Student: A phenylalanine sits on a helix beside an exposed strand edge in our target, UPF0102 protein SUN_0231 from Campylobacterota. What suits such a site?

The target sequence: MRELPKIFGDKSEDLATLFLEQEGFIVIERNYFARKLGEIDIIAQKDEVLHFIEVKSGKADFDPVYNVTPDKLRKVINSAHYYMKSKKIDVSFSVDALIIRGDEVEFIENVTL

The starting minibinder, 90 residues long: QERARRRPQRLRLVILREIEREGKTYYLYFLKPAWIDERGRRRRVSTLRIGEKNPDGTATVEIDGQTFTLDPDDPDVRLERRPDGRLVKQ

Modelled complex:
């Protein structure tokens, strides 16, 4: 079988956005910078829940959740709180991971437990 | 010996858009969800695929050895697995 044409190249966040939109998410922001707290790859909303999504790409031999260090996870949570406070938003939120490996997409919701 | 042990009971074919590459037109679509075994772990994974557009505007794709039609007029097709293991459009 021929390899799937490289439609997105190194633009994993574009594929992530396309995946999320067809899943019924509304993508609000990409690459949000929470000053020295960190960066959030994608912020999206579905069913009155705000999702803070880290996009990971490449060929990983380990569970992608375990590749997110406790320090990284803490930074994402802090950045999410900063975002919600700065926008005066008080809704339920989730911190998720979206893993892209070539033509495969795996979306893992609520990786904070 | 046993491959694709955990086949999804329900699948979706979701057309996303048309693309052109090397003078040919394709539909870009997701196959959702697909199972893979990876290092002894079963995982639910959506797969991005392309299907070459036929002159009549559809595309013919193969899933689990069965042939299905991608049609822009029905861009989100749901399939359900029968007890005998074959997929049937709902």
């Amino acid at each position: 079988m021929r390899e799937l044409p490289k439609i997105f190249g190194d633009k994993s966040e574009d594929l992530a956005t396309l995946f999320l939109e067809q899943e019924g998410f509304i993508v609000i922001e990409r690459n949000y910078f929470a000053r020295k707290l960190g960066e959030i790859d994608i912020i999206a909303q579905k069913d009155e829940v705000l999702h803070f999504i880290e996009v990971k790409s490449g060929k990983a031999d380990f569970d992608p959740v375990y590749n997110v260090t406790p320090d990284k996870l803490r930074k994402v949570i802090n950045s999410a709180h900063y975002y919600m406070k700065s926008k005066k938003i008080d809704v339920s939120f989730s911190v998720d991971a979206l893993i892209i490996r070539g033509d495969e997409v795996e979306f893992i919701e609520n990786v904070t437990l | 010996q046993e491959r694709a042990r955990r086949r999804p009971q329900r699948l979706r074919l979701v057309i996303l858009r048309e693309i052109e590459r090397e003078g040919k037109t394709y539909y870009l679509y997701f196959l959702k969800p697909a199972w893979i075994d990876e290092r002894g772990r079963r995982r639910r994974v959506s797969t991005l695929r392309i299907g070459e557009k036929n002159p009549d505007g559809t595309a013919t794709v193969e899933i689990d050895g069965q042939t299905f039609t991608l049609d822009p007029d029905d861009p989100d097709v749901r399939l359900e697995r029968r007890p005998d293991g074959r997929l049937v459009k709902q």

Tutor: Every structure and outcome here is computed rather than measured. That phenylalanine is the target's Phe19. The binder lays a sheet against its helix, while the binder's third strand pairs with the target's backbone at Asp103 and Val105. Each trial makes swaps in the parent, the best binder so far.

Student: What about leucine 48 to glycine? This third-strand leucine nestles against target Leu4, Phe8 and Leu15, and its backbone bonds to Asp103.

Tutor: That is expected to reduce affinity greatly, and no reliable binding arrangement emerges. Glycine probably leaves the hydrophobic patch uncovered and loosens the strand.

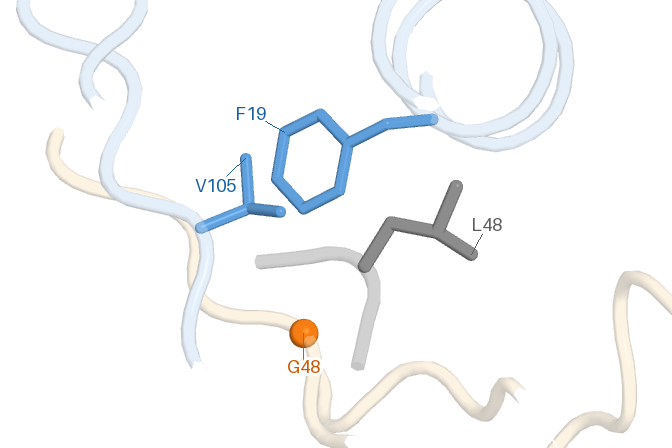
Leucine 48 to glycine near target Phe19 and Val105, with the old binder overlaid on the new pose, old side chain gray, new residue orange and target blue. In every panel, a dashed line is a polar contact in that particular model; a bond that most other predictions lack is treated as absent in the text.

Student: And valine 14 to alanine, leucine 48 to valine and arginine 49 to proline? Leu48 covers that patch, while Val14 grazes target Gln22 and Arg49 grazes target Leu4.

Tutor: A large loss of affinity is predicted, with the binder's placement uncertain. Valine may reach too short, and proline may distort the strand, but their effects cannot be separated.

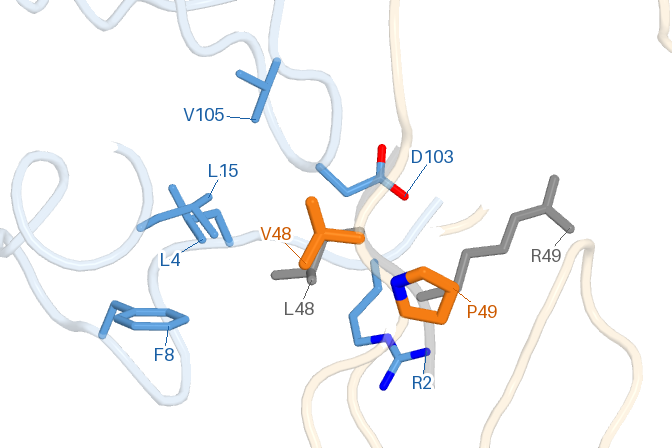
Leucine 48 to valine and arginine 49 to proline, near target Leu4, Phe8 and Leu15.

Student: How about valine 14 to phenylalanine, threonine 47 to histidine and arginine 49 to valine? Thr47 rests on target Asp103, and the others make those glancing contacts.

Tutor: Together they are expected to reduce affinity. Phe14 meets target Gln22, His47 meets Glu104, and Val49 has no lasting partner. The binder shifts, its first strand gaining contacts with target Ile7 and Phe8. Binder Lys32 loses its bond to Gln22 and Leu48 leaves Phe8, which may outweigh those gains.

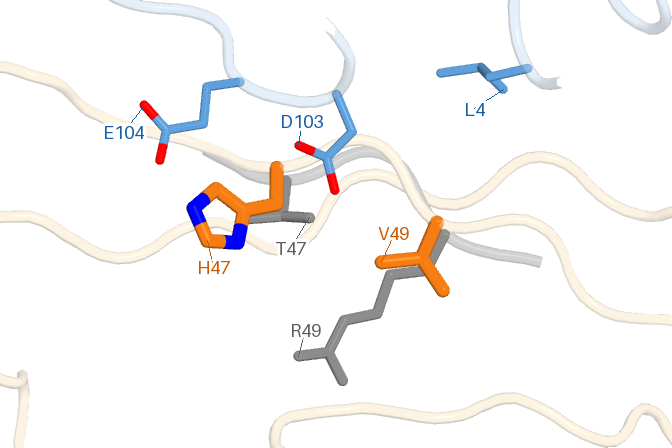
Threonine 47 to histidine and arginine 49 to valine, near target Leu4, Asp103 and Glu104.

Student: Take arginine 21 to tyrosine, leucine 28 to tyrosine and phenylalanine 30 to valine. Arg21 brushes target Pro5 and Ile7, Leu28 brushes Ile7 and Leu18, and second-strand Phe30 lies against Leu15, Phe19 and Gln22.

Tutor: Expected affinity drops sharply. With no dependable pose to inspect, I can only suggest that valine covers the helix poorly; the tyrosines could also contribute.

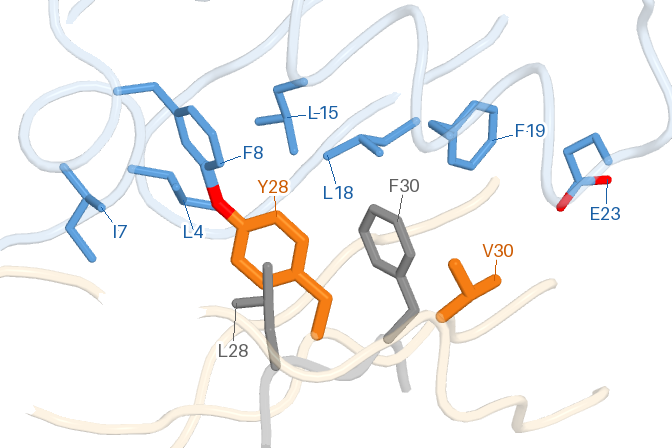
Phenylalanine 30 to valine and leucine 28 to tyrosine, near target Leu15, Leu18 and Phe19.

Student: What of arginine 17 to methionine? From the first strand, it just reaches target Phe8.

Tutor: This is expected to reduce affinity substantially. Met17 makes no stable contact, and binder Phe30 leaves target Gln22, although binder Leu28 gains Phe8 and Arg44 gains a backbone bond to Phe107. These mixed changes do not explain so large a loss.

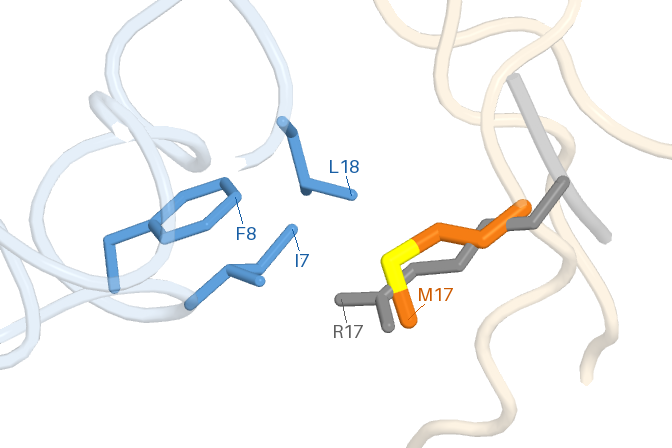
Arginine 17 to methionine, near target Ile7, Phe8 and Leu18.

Student: And phenylalanine 30 to glutamine, replacing the ring on target Leu15, Phe19 and Gln22?

Tutor: Predicted affinity is much reduced, and the binder finds no convincing position. A polar amide is probably a poor substitute against this largely greasy helix face.

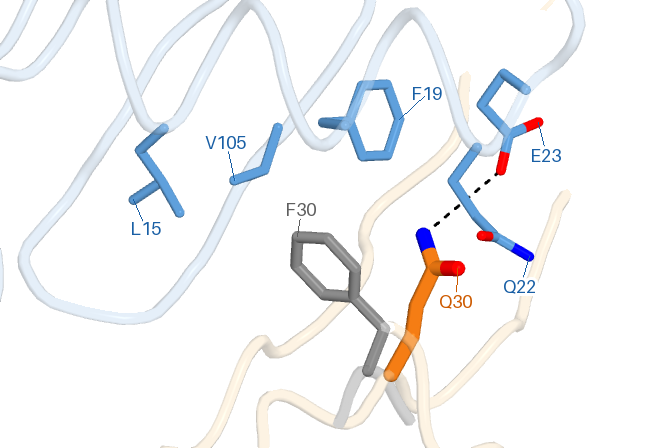
Phenylalanine 30 to glutamine, near target Leu15, Phe19 and Gln22.

Student: Consider isoleucine 19 to valine, arginine 21 to lysine and isoleucine 36 to glutamine. The first two skim target Ile7, while Ile36 has no regular partner.

Tutor: The set is expected to reduce affinity steeply. Val19 and Lys21 settle onto Ile7, but the binder moves. It gains bonds to target Glu23 and Glu109, while its Leu28 replaces Leu48 against Phe8. That displacement may be the cost.

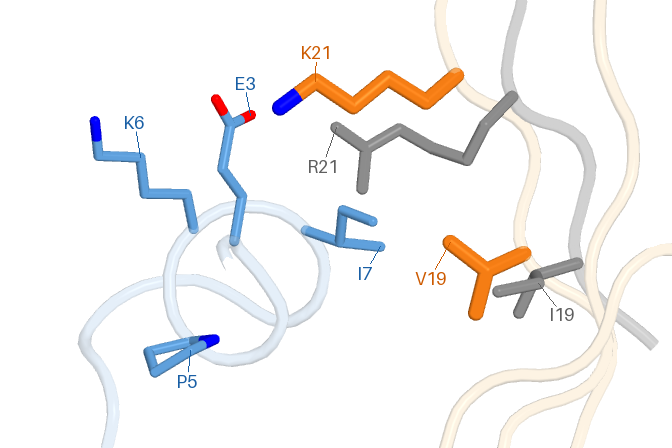
Arginine 21 to lysine and isoleucine 19 to valine, near target Pro5, Lys6 and Ile7.

Student: What about leucine 28 to tyrosine, phenylalanine 30 to asparagine and isoleucine 36 to methionine? Of these second-strand residues, only Phe30 presses firmly on the target helix.

Tutor: Much weaker binding is predicted, without a trustworthy pose. Losing the ring is a plausible cause, as with glutamine, though it is not isolated here.

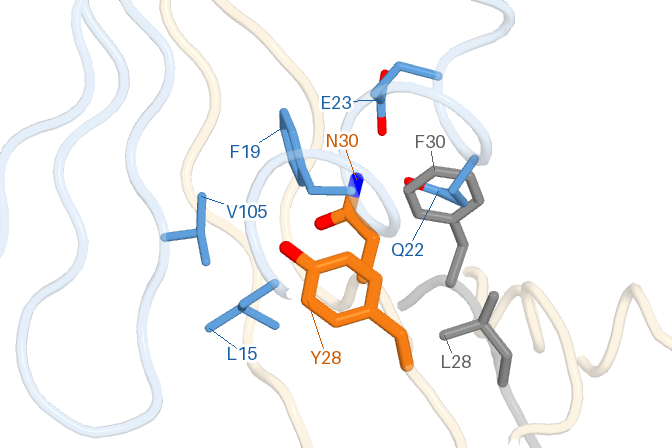
Phenylalanine 30 to asparagine and leucine 28 to tyrosine near target Leu15, Phe19 and Gln22, with the old binder overlaid on the new pose.

Student: And arginine 21 to tryptophan, at its light contact with target Pro5 and Ile7?

Tutor: It is expected to reduce affinity markedly. The arrangement is unresolved, but a rigid, bulky ring may not fit where a flexible, charged chain does.

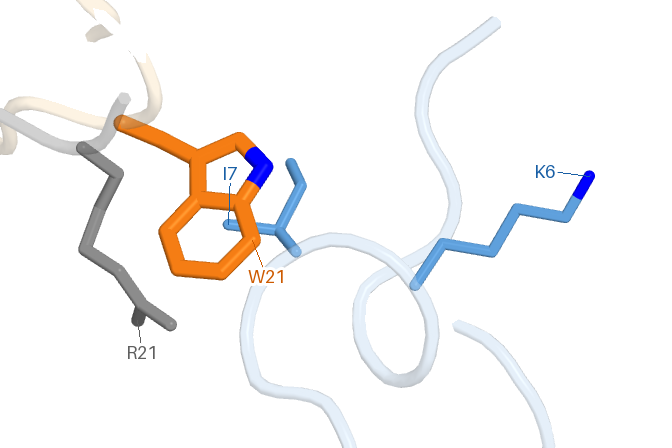
Arginine 21 to tryptophan near target Lys6 and Ile7, with the old binder overlaid on the new pose.

Student: How does arginine 17 to glutamate fare, at the fringe of target Phe8?

Tutor: Modelled affinity falls a long way, and no clear pose remains. The site is rich in acidic residues, so losing a positive charge could underlie both this result and methionine's.

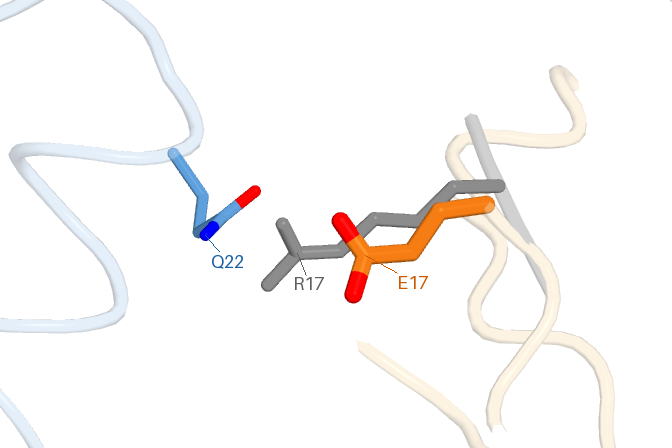
Arginine 17 to glutamate near target Gln22, with the old binder overlaid on the new pose.

Student: What about lysine 32 to leucine? This second-strand lysine hydrogen-bonds to target Gln22 and forms a salt bridge with Glu23.

Tutor: The swap is expected to reduce affinity severely, leaving the docking uncertain. Leucine can make neither interaction, which probably matters at this polar end of the helix.

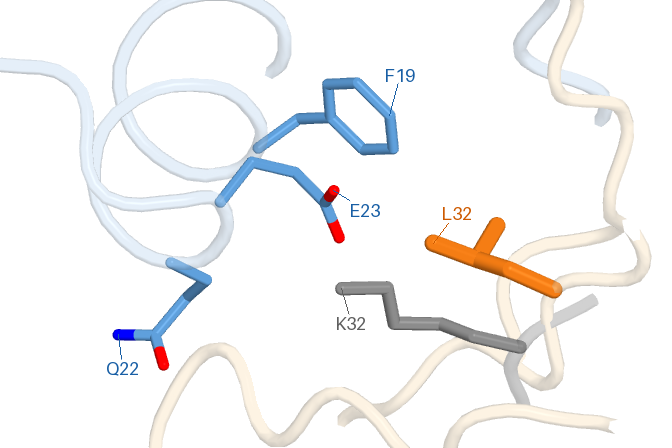
Lysine 32 to leucine, near target Phe19, Gln22 and Glu23.

Student: And valine 45 to aspartate, where the third strand leans on target Glu104 and Glu106?

Tutor: A heavy reduction in affinity is expected, with no settled placement. The glutamates probably repel aspartate, which also suits strands less well than valine.

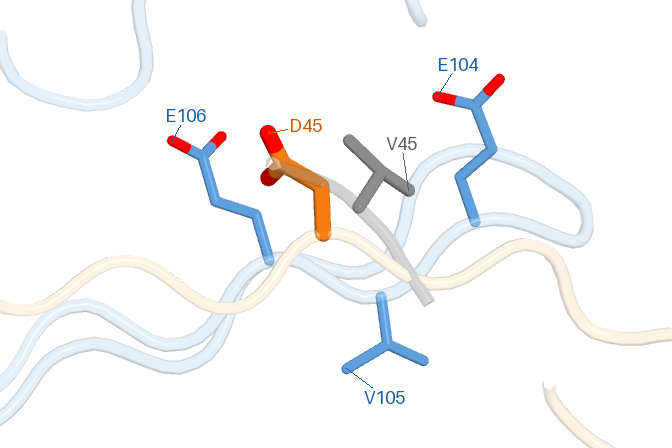
Valine 45 to aspartate, near target Glu104, Val105 and Glu106.

Student: Take phenylalanine 30 to tyrosine, glutamate 38 to arginine and leucine 48 to alanine. Phe30 and Leu48 both touch target Leu15, while Glu38, in a loop, contacts nothing consistently.

Tutor: These are expected to reduce affinity greatly. No pose is reliable, though shrinking Leu48 again may uncover the hydrophobic patch. Tyrosine's own effect remains unknown.

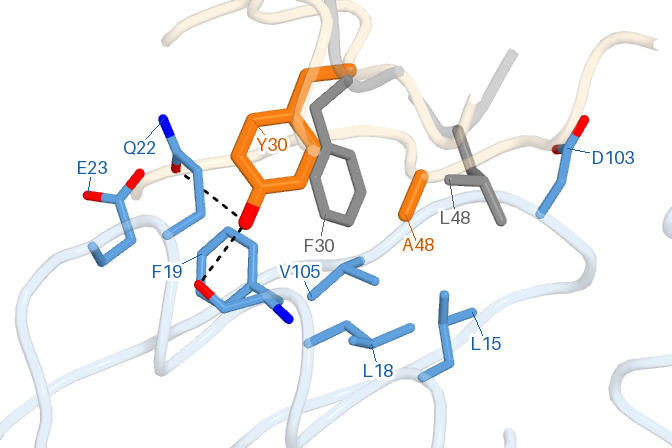
Leucine 48 to alanine and phenylalanine 30 to tyrosine, near target Leu15, Leu18 and Phe19.

Student: What about serine 46 to alanine? It sits against target Phe19, and its backbone pairs with Val105.

Tutor: This is expected to enhance affinity, and the design becomes the parent. Ala46 keeps both contacts, its methyl group probably suiting the aromatic ring better than a hydroxyl. Nearby, binder Arg44 gains a salt bridge to target Glu23 and a backbone bond to Phe107, though it approaches the like-charged Lys46.

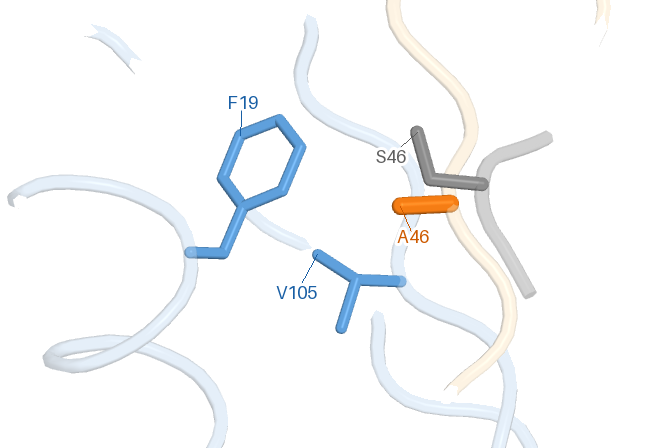
Serine 46 to alanine, near target Phe19 and Val105.

Student: And leucine 16 to alanine, isoleucine 19 to valine and arginine 78 to serine? Leu16 touches target Leu18 and Gln22, Ile19 now rests on Ile7, and Arg78 has no persistent contact.

Tutor: Enhanced affinity is expected, so all three join Ala46 in the parent. Ala16 keeps its partners, Val19 eases off Ile7, and Ser78 stays unengaged. Binder Arg17 now meets target Leu18 and bridges to Glu21, while binder Tyr26 reaches Ile7. Smaller side chains may let their neighbours settle closer, but no single swap can take the credit.

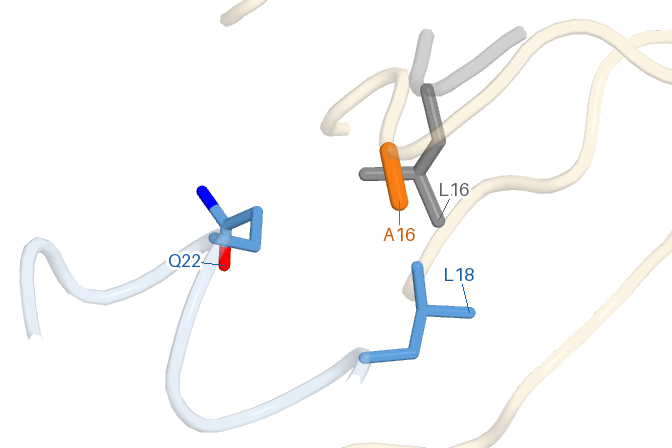
Leucine 16 to alanine, near target Leu18 and Gln22.

Student: How about arginine 44 to valine, valine 45 to leucine and threonine 47 to glutamate? Arg44 bridges to target Glu23 and Glu109 and lies along Phe107, Val45 touches Glu104 and Glu106, and Thr47 touches Asp103.

Tutor: They are expected to reduce affinity sharply. Val44 keeps the backbone bond and meets target Phe19, but the salt bridges vanish. Leu45 keeps its partners, while Glu47 only grazes Asp103 and Glu104. A more negative strand facing an acidic surface probably outweighs new contacts with target Ile108 and Glu109.

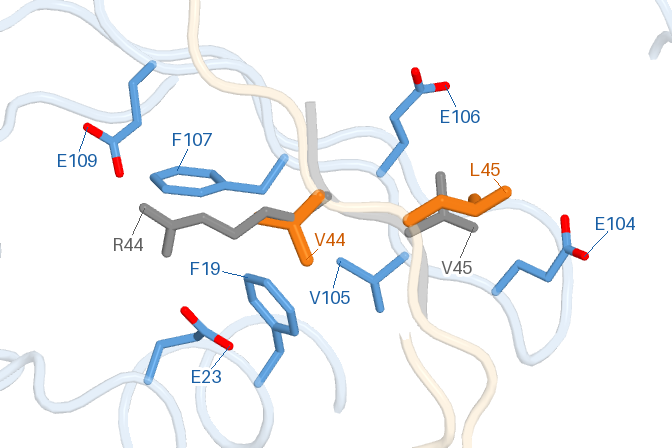
Arginine 44 to valine and valine 45 to leucine, near target Glu23, Glu106, Phe107 and Glu109.

Student: Consider lysine 32 to methionine, arginine 44 to glutamate and leucine 48 to valine. Both basic residues pair with target Glu23, and Leu48 covers Leu4, Phe8, Leu15 and Leu18.

Tutor: Predicted affinity is far lower. Met32 touches target Phe19 and Glu23 without polar bonds, Glu44 faces Glu23's like charge, and Val48 contacts Pro5, Leu15 and Asp103. Binder Arg12 and Arg49 gain salt bridges, while Arg17 and Arg21 lose their polar links. Repulsion and poorer hydrophobic coverage may both contribute.

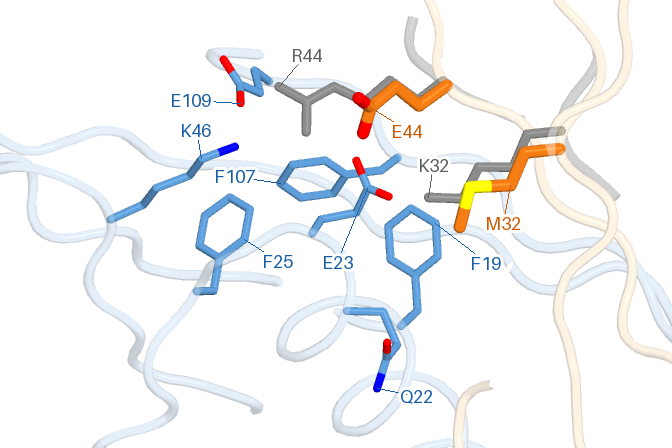
Arginine 44 to glutamate and lysine 32 to methionine, near target Phe19, Glu23 and Phe107.

Student: And proline 8 to alanine, in a loop position with no regular target contact?

Tutor: Affinity is expected to stay about the same, so the parent is kept. Ala8 is equally unengaged, which probably explains why.

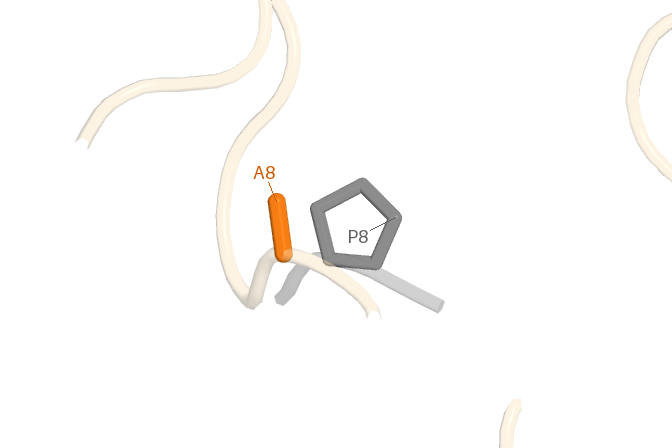
Proline 8 to alanine, with no target residue close enough to draw.

Student: Which design comes out best?

Tutor: The one carrying serine 46 to alanine, leucine 16 to alanine, isoleucine 19 to valine and arginine 78 to serine. Together these are expected to enhance affinity greatly over the start, with a confidently modelled interface.

Its sequence: QERARRRPQRLRLVIAREVEREGKTYYLYFLKPAWIDERGRRRRVATLRIGEKNPDGTATVEIDGQTFTLDPDDPDVSLERRPDGRLVKQ

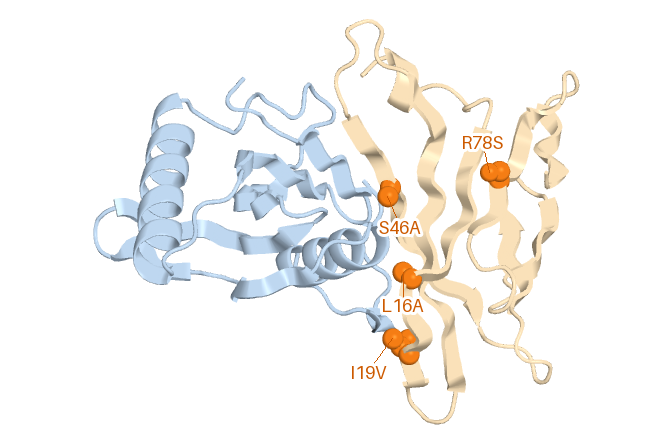
The final complex, with the target pale blue, the binder pale orange and side chains that differ from the start as orange spheres.

Student: So what does this target want from a binder?

Tutor: The predictions favor a hydrophobic centre, with binder Phe30 on the target helix, a full-length Leu48 against Leu4, Phe8, Leu15 and Leu18, and a small, nonpolar Ala46 beside Phe19. Binder positions 44, 46 and 48 pair their backbones with target Phe107, Val105 and Asp103.

Around that centre they favor positive side chains: binder Lys32 and Arg44 at target Glu23, Arg17 at Glu21, and Arg21 at Ile7's backbone. Smaller residues at binder positions 16 and 19 are supported only as part of a combination. The predictions argue against shrinking Leu48, replacing Phe30 with a polar amide, putting a bulky ring at 21, stripping those positive charges, or pointing acidic side chains at the target's glutamates.